A lone arginine is the only positively charged side chain at this site on a thioredoxin family protein from Actinomycetes. It projects from a helix beside a stretch of exposed backbone and a patch of nonpolar residues.

Target sequence: MVQVLVLYFASCPNWPEAGRRVRHALDQVGHPETAVTFVPVETDAEAAALGLRGSPTITVDGEDLFPAVLPPAGLSCRIYPTTSGPAGVPDLPDLIAALRERARR

Starting binder, a nanobody: QVQLQESGGGLVQAGGSLRLSCAASGTILSKYFVGWYRQAPGKQREWVAGIDSNGITYYADFVKGRFTISRDNAKNTVFLQMNSLKPEDTAVYYCNRMPTDEEPGRAPWGKGTQVTVSS

Co-folded model of the target and the binder:
């Protein structure tokens, strides 16, 4: 039903942890059969086309799960605000909440 | 064993059209994000287009509406329809499917299919 992508730039180290947290969040919200697809993005043209807004970007059905989080310039690492301060991946509670909000649509 | 075979390339005049095919064995392409890539001599391989498991399509900016990616699930085949071809599109074209958390690792690259666009 849902398609989940983790778009990433290999030089930014947070995409494996993002994948693990997304897997955990999907299991928690009742989507254990939904695969987490990892898509490397290597050029600015790819980033624009796929909607990479800093690495990692998590999309659900082609839409950024965190559209309010501002992208960095170019192919660089994304910073997510969290209650514990800026981080390279969203916190698990924020992922769960975002996935549940997406499901209401 | 996963194998991908590209076909449909050839020599065509500028403004012409070609339809590329990516046939797979050992995997079901409709379950994956499948991308088309190209590599011209002396250049790095670059991404052209993608189609995800839900059929959402993605295109590099240089495509500008000239190419269309599609899928025929019954044939386990992904296509790239290329219209309004330009000499700059001359390259070897490849497909690949992306890994998932459940099935890590990329498919091996195929041999590709040569597209040559004459002026």
């Amino acid at each position: 039903m849902v398609q989940v992508l983790v778009l990433y730039f290999a030089s930014c180290p947070n995409w494996p942890e993002a994948g693990r947290r997304v897997r955990h969040a999907l299991d928690q919200v009742g989507h254990p059969e939904t695969a987490v697809t990892f898509v490397p993005v290597e050029t600015d043209a790819e980033a624009a086309a796929l909607g990479l807004r800093g690495s990692p970007t998590i999309t659900v059905d082609g839409e950024d799960l965190f559209p309010a989080v501002l992208p960095p310039a170019g192919l660089s690492c994304r910073i997510y605000p969290t209650t514990s301060g800026p981080a390279g991946v969203p916190d698990l509670p924020d992922l769960i909440a975002a996935l549940r909000e997406r499901a209401r649509r | 064993q996963v194998q991908l075979q590209e076909s449909g390339g050839g020599l065509v005049q500028a403004g012409g059209s070609l339809r590329l095919s990516c046939a797979a064995s050992g995997t079901i392409l409709s379950k994956y994000f499948v991308g088309w890539y190209r590599q011209a001599p002396g250049k790095q391989r670059e991404w052209v287009a993608g189609i995800d498991s839900n059929g959402i399509t993605y295109y590099a900016d240089f495509v500008k509406g000239r190419f269309t990616i599609s899928r025929d699930n019954a044939k386990n085949t992904v296509f790239l329809q290329m219209n309004s071809l330009k000499p700059e599109d001359t390259a070897v074209y490849y497909c690949n499917r992306m890994p998932t958390d459940e099935e890590p690792g990329r498919a091996p690259w195929g041999k590709g299919t040569q597209v040559t666009v004459s002026s």

Residues are numbered sequentially along each chain, not by an antibody scheme. Every structure and every change in binding described here is computed, and none has been checked by experiment. Each design makes one replacement in the binder and is compared with the current lead, initially the starting nanobody.

What effect does D52Y have on the binder's affinity for the target?

Prediction: Affinity falls sharply. Asp52, in the binder's CDR2, rests against the target's Gln3. With tyrosine there, no reliable bound arrangement emerges, perhaps because the large ring has too little room.

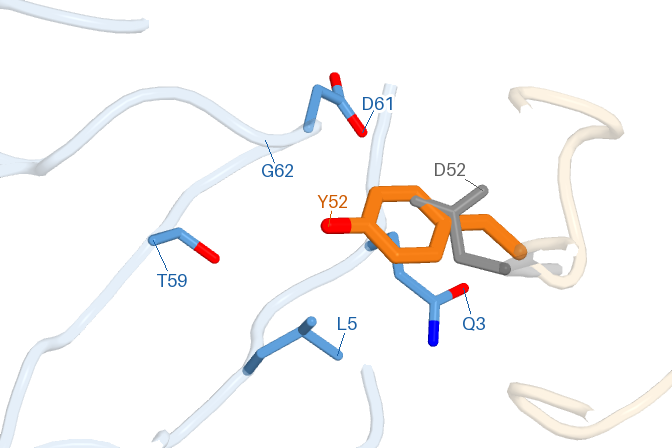
D52Y near the target's Gln3, Leu5 and Asp61, with the old side chain gray, the new one orange and target residues blue. In every panel, a dashed line is a polar contact in that particular model; the text counts only contacts that most of the models share.

Would D101G disrupt binding to the target?

Prediction: Yes, severely. Asp101 in CDR3 forms a salt bridge with the target's Arg23, lies against its Val36 and hydrogen-bonds to that residue's backbone. The glycine variant has no dependable docking. Glycine removes the charge and loosens the loop, and either could contribute.

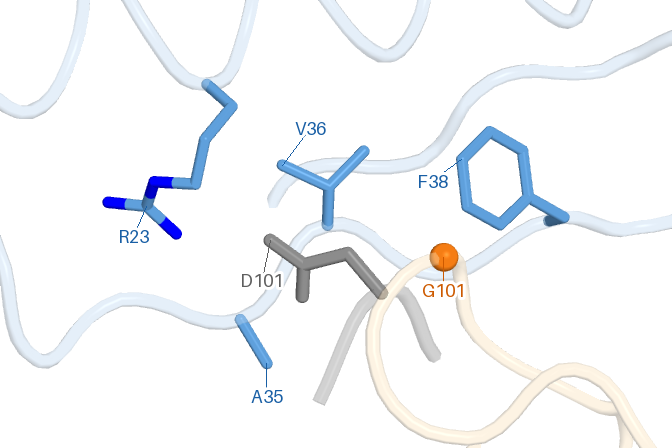
D101G laid onto the earlier design's pose, with the target's Arg23 and Val36.

True or false: F33V would boost the binder's affinity?

Prediction: False; affinity goes far down. Phe33 in CDR1 covers the target's nonpolar Leu5, Val39 and Leu50. Valine is also hydrophobic but probably too short to reach across this patch, and the binder's placement becomes uncertain.

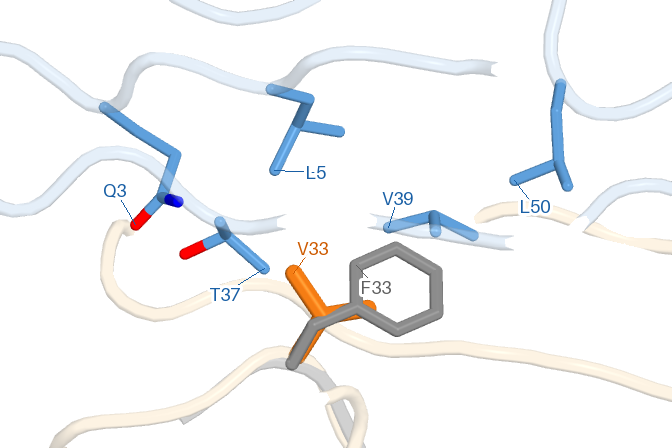
F33V overlaid on the earlier design's pose, facing the target's Leu5, Val39 and Leu50.

True or false: M98W would cost the binder some of its binding?

Prediction: True, much of it is lost. Met98 in CDR3 leans on the target's Pro40, whereas the tryptophan variant yields no trustworthy complex. A rigid double ring may not fit where a slender chain does.

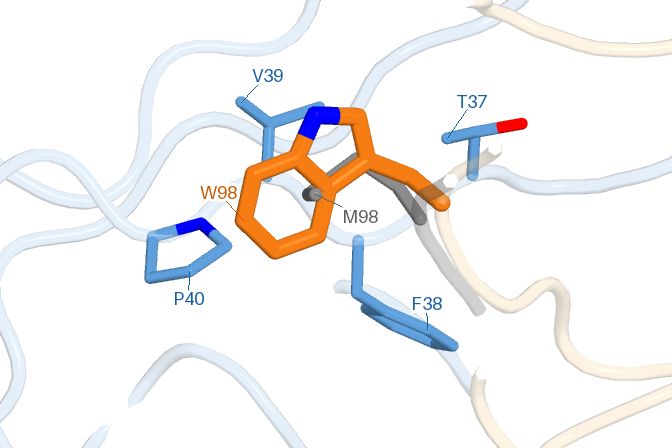
M98W beside the target strand from Thr37 to Pro40.

Is T100D worth making?

Prediction: Probably not; binding is expected to drop steeply. Thr100 in CDR3 nestles against the target's Ala35 and Thr37. With aspartate, the binder finds no convincing position. A charge is likely costly to bury here, and threonine's methyl group is gone too.

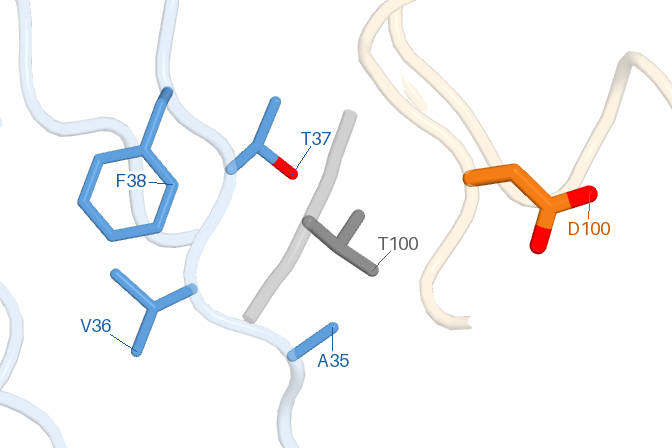
T100D placed on the earlier design's pose, near the target's Ala35 and Thr37.

After Y58H, how well does this binder bind?

Prediction: Probably far less well than before. Tyr58 in CDR2 lies on the target's Leu50, and histidine leaves the docking in doubt. Its smaller, more polar ring may be a poor substitute at this spot.

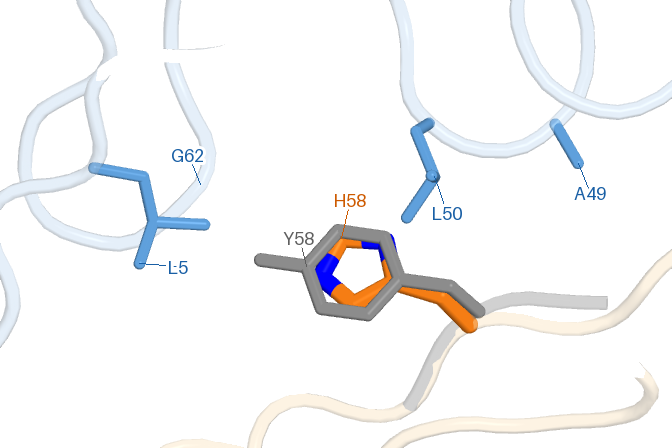
Y58H with the target's Leu5, Ala49 and Leu50.

How does N54D affect affinity?

Prediction: Affinity decreases greatly. Asn54 in CDR2 hydrogen-bonds to the target's Asp61 and to the backbone of its Met1. No credible complex forms with aspartate, which plausibly repels Asp61 and cannot donate a hydrogen bond from its side chain.

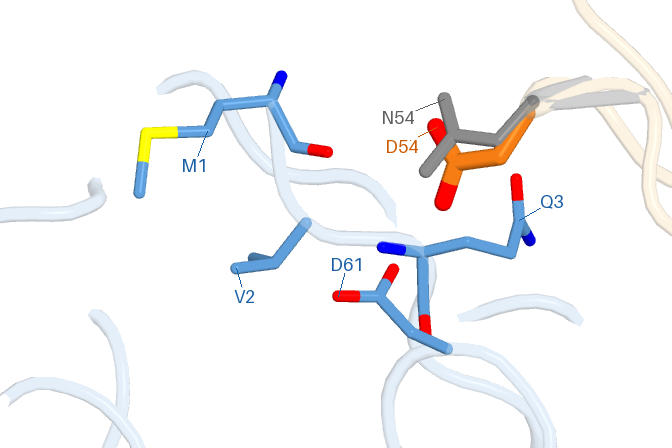
N54D superimposed on the earlier design's pose, beside the target's Met1 and Asp61.

Would F33M disrupt binding?

Prediction: No, binding looks undisturbed. Of phenylalanine's three target partners, methionine keeps Leu5 and gives up Val39 and Leu50, while the binder's Met98 picks up the target's Thr37. Given the valine result, a long hydrophobic side chain seems to matter more than a ring. The starting nanobody remains the current lead.

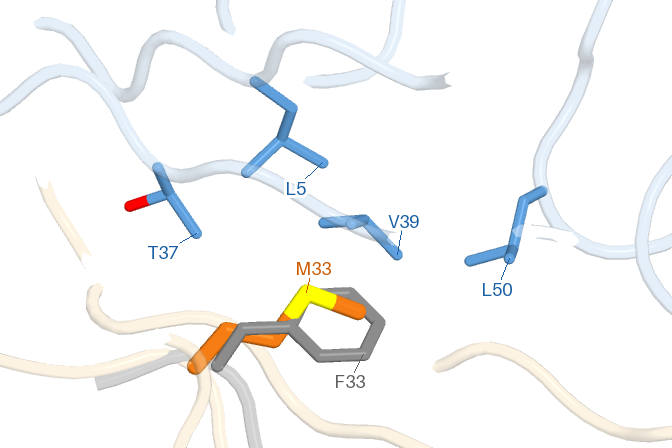
F33M among the target's Leu5, Thr37, Val39 and Leu50.

True or false: D52G would raise the binder's affinity?

Prediction: True, affinity goes up substantially. Aspartate presses on the target's Gln3, while glycine only grazes it, so added contact does not explain the gain. Together with the tyrosine result, this suggests a cramped spot, though shedding a negative charge or freeing the backbone may also help. This design becomes the current lead, and Gly52 is carried forward.

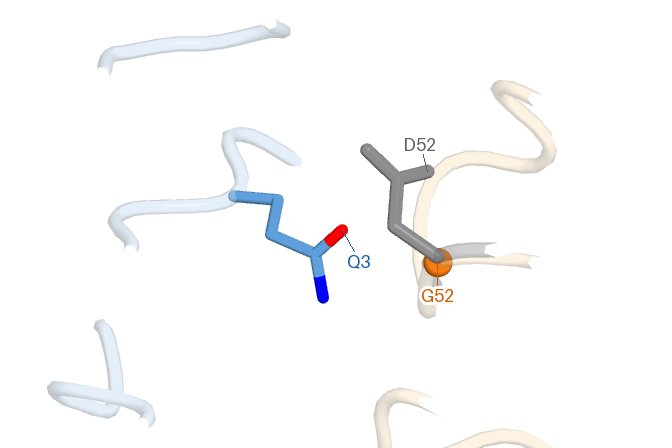
D52G next to the target's Gln3.

True or false: T100A would cost the binder some binding?

Prediction: True, and the loss is large. Threonine fits against the target's Ala35 and Thr37, but alanine merely brushes the stretch from Ala35 to Phe38. Since aspartate also fares badly, the position seems to need threonine's branched, uncharged bulk.

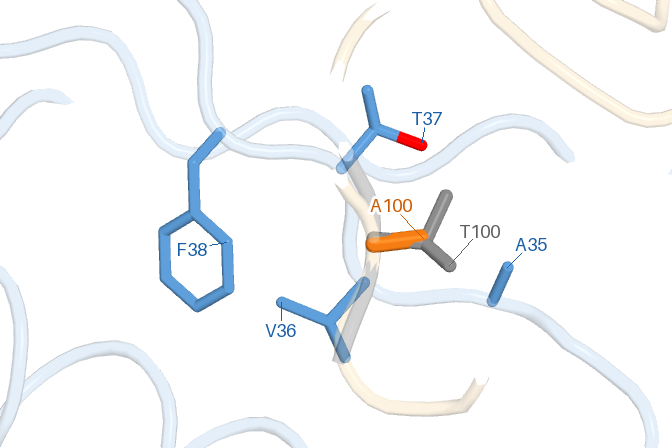
T100A along target residues Ala35 to Phe38.

Would Y58W be worthwhile?

Prediction: Probably not; binding is predicted to fall. Tryptophan retains tyrosine's contact with the target's Leu50 and adds Leu5, yet the wider coverage brings no benefit. The contacts leave the decline unexplained.

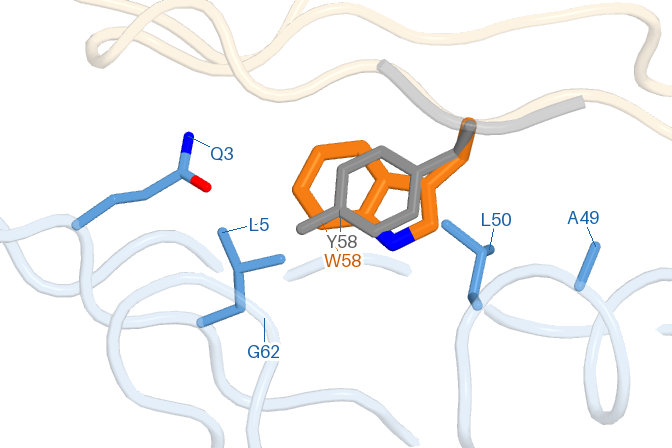
Y58W near the target's Gln3, Leu5 and Leu50.

How well does the binder bind after Y58F?

Prediction: Probably much less well. Phenylalanine sits on the target's Leu50 just as tyrosine does, so the contacts show no cause. Histidine, tryptophan and phenylalanine all lack tyrosine's hydroxyl, which suggests that this group matters, although it has no evident partner in the current lead.

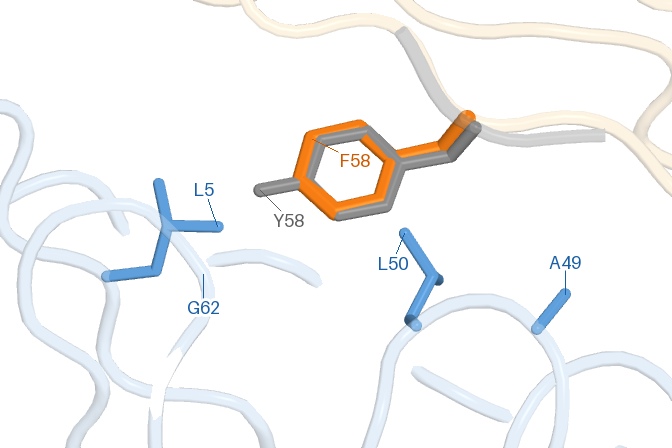
Y58F with the target's Leu5, Leu50 and Gly62.

What does I56L do to affinity?

Prediction: It has no discernible effect. Isoleucine and leucine at this CDR2 position both rest on the target's Asp61, so the location of the branch appears unimportant. The current lead keeps Ile56.

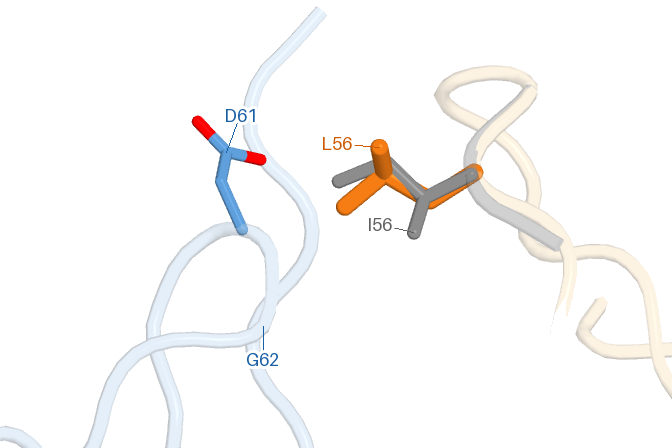
I56L beside the target's Asp61 and Gly62.

Would E102K disrupt binding to the target?

Prediction: No, it enhances binding. Glu102 in CDR3 hardly reaches the target's Pro32. Lysine hydrogen-bonds to that residue's backbone and lies along the target's Glu33 and Ala35. It also brings a positive charge close to Arg23, but the new contacts, and perhaps attraction to Glu33, apparently outweigh the repulsion. Lys102 joins Gly52 in the current lead.

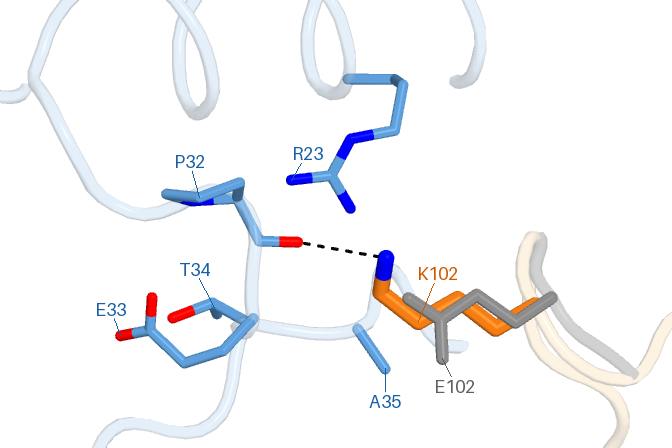
E102K near the target's Arg23, Pro32, Glu33 and Ala35.

True or false: N54S would boost affinity?

Prediction: False; affinity stays level. In the current lead, Asn54 touches the target's Gln3 and hydrogen-bonds to its Asp61. Serine gives up Asp61 and bonds to Gln3 through both side chain and backbone. The binder's Tyr58 also gains a hydrogen bond to Gln3, while its Ser53 loses one. This reshuffling seems to balance out, suggesting that a neutral polar residue is tolerated where an acid is not. Asn54 stays.

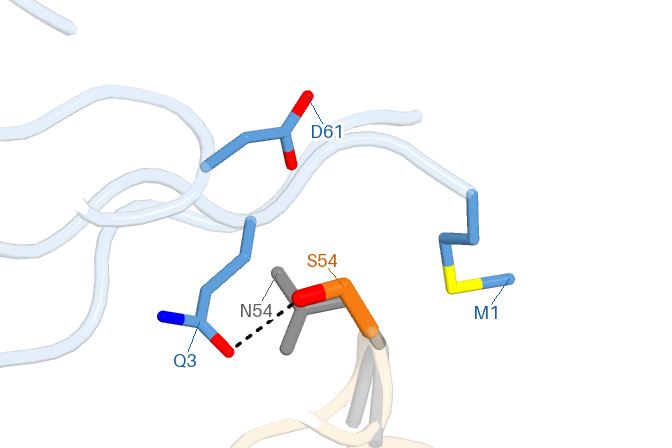
N54S with the target's Met1, Gln3 and Asp61.

True or false: M98L would cost the binder some of its binding?

Prediction: False; it gains binding. In the current lead, methionine only skims the target strand from Thr37 to Pro40. Leucine settles against Thr37, Val39 and Pro40, although the binder's Phe33 loses touch with Val39. Its compact branch probably fills the space more snugly than methionine, without tryptophan's bulk. The current lead now carries Leu98 alongside Gly52 and Lys102.

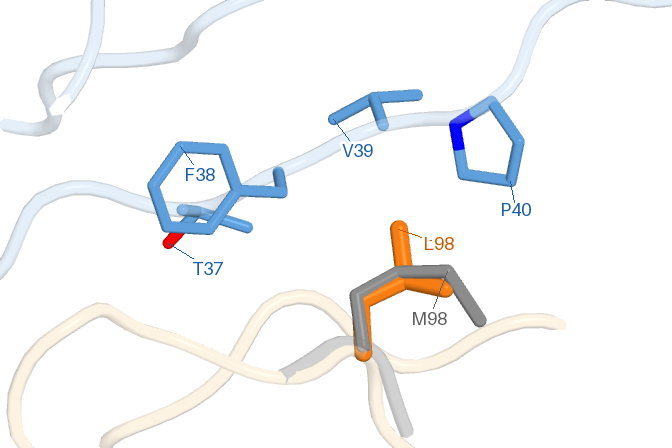
M98L against the target's Thr37, Val39 and Pro40.

Is L98S worth it?

Prediction: Probably not; weaker binding is expected. Leucine's close fit with the target's Thr37, Val39 and Pro40 gives way to glancing contact with Thr37, Phe38 and Val39. The binder's Phe33 regains Val39, but that apparently cannot make up for a small polar residue on this largely nonpolar surface.

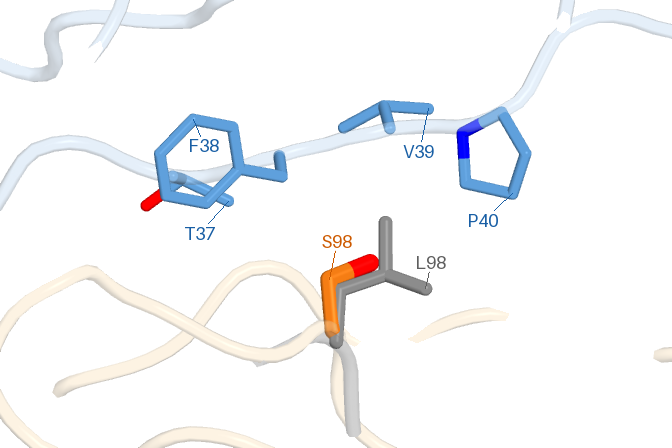
L98S facing target residues Thr37 to Pro40.

After L98P, how well does this binder bind?

Prediction: Probably far less well than before. Proline holds on to the target's Thr37 but loses Val39 and Pro40, and the binder's Ser53 drops its hydrogen bond to the target's Gln3. Besides covering less, proline may strain the backbone just before the binder's Pro99, which hydrogen-bonds to the target's Phe38.

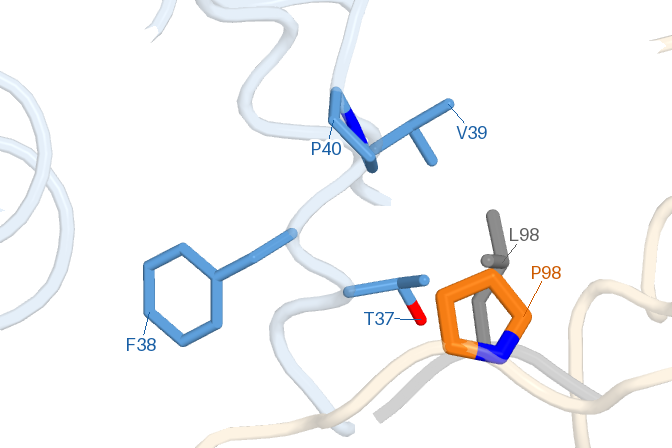
L98P alongside target residues Thr37 to Pro40.

The best design overall combines D52G, E102K and M98L. It is predicted to bind far better than the starting nanobody, and its interface is modelled with confidence.

Final sequence: QVQLQESGGGLVQAGGSLRLSCAASGTILSKYFVGWYRQAPGKQREWVAGIGSNGITYYADFVKGRFTISRDNAKNTVFLQMNSLKPEDTAVYYCNRLPTDKEPGRAPWGKGTQVTVSS

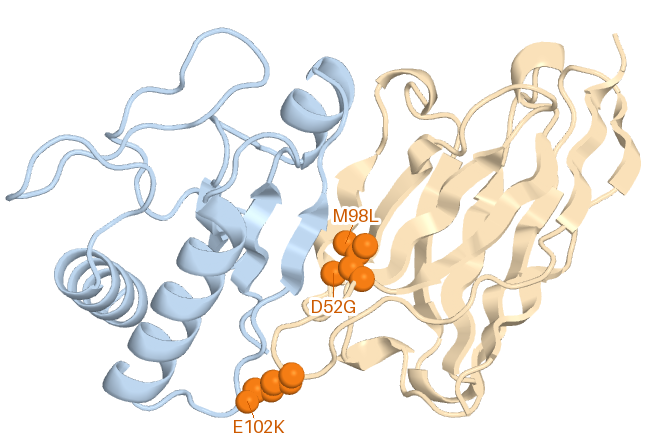
The final complex, with the target pale blue, the binder pale orange and the side chains that differ from the start as orange spheres.

What does this target want from a binder?

The predictions favor a CDR3 that follows the target's exposed backbone, hydrogen-bonding to Val36 and Phe38. Along that loop, they favor a medium, branched hydrophobe such as leucine at 98, threonine at 100, aspartate at 101 to pair with the target's Arg23, and lysine at 102 to reach the loop around the target's Pro32.

Over the target's Leu5 and Leu50, the binder does best with phenylalanine or methionine at 33 and specifically tyrosine at 58. Framework Trp47 also covers Leu50, though it is never varied here. Near the target's Gln3 and Asp61, the preference is for glycine at binder position 52, neutral asparagine or serine at 54, and isoleucine or leucine at 56.

The computed results argue against large rings at binder positions 52 and 98, acids at 54 and 100, proline at 98, other aromatics at 58, and short side chains that abandon the contacts made at 33, 98, 100 and 101.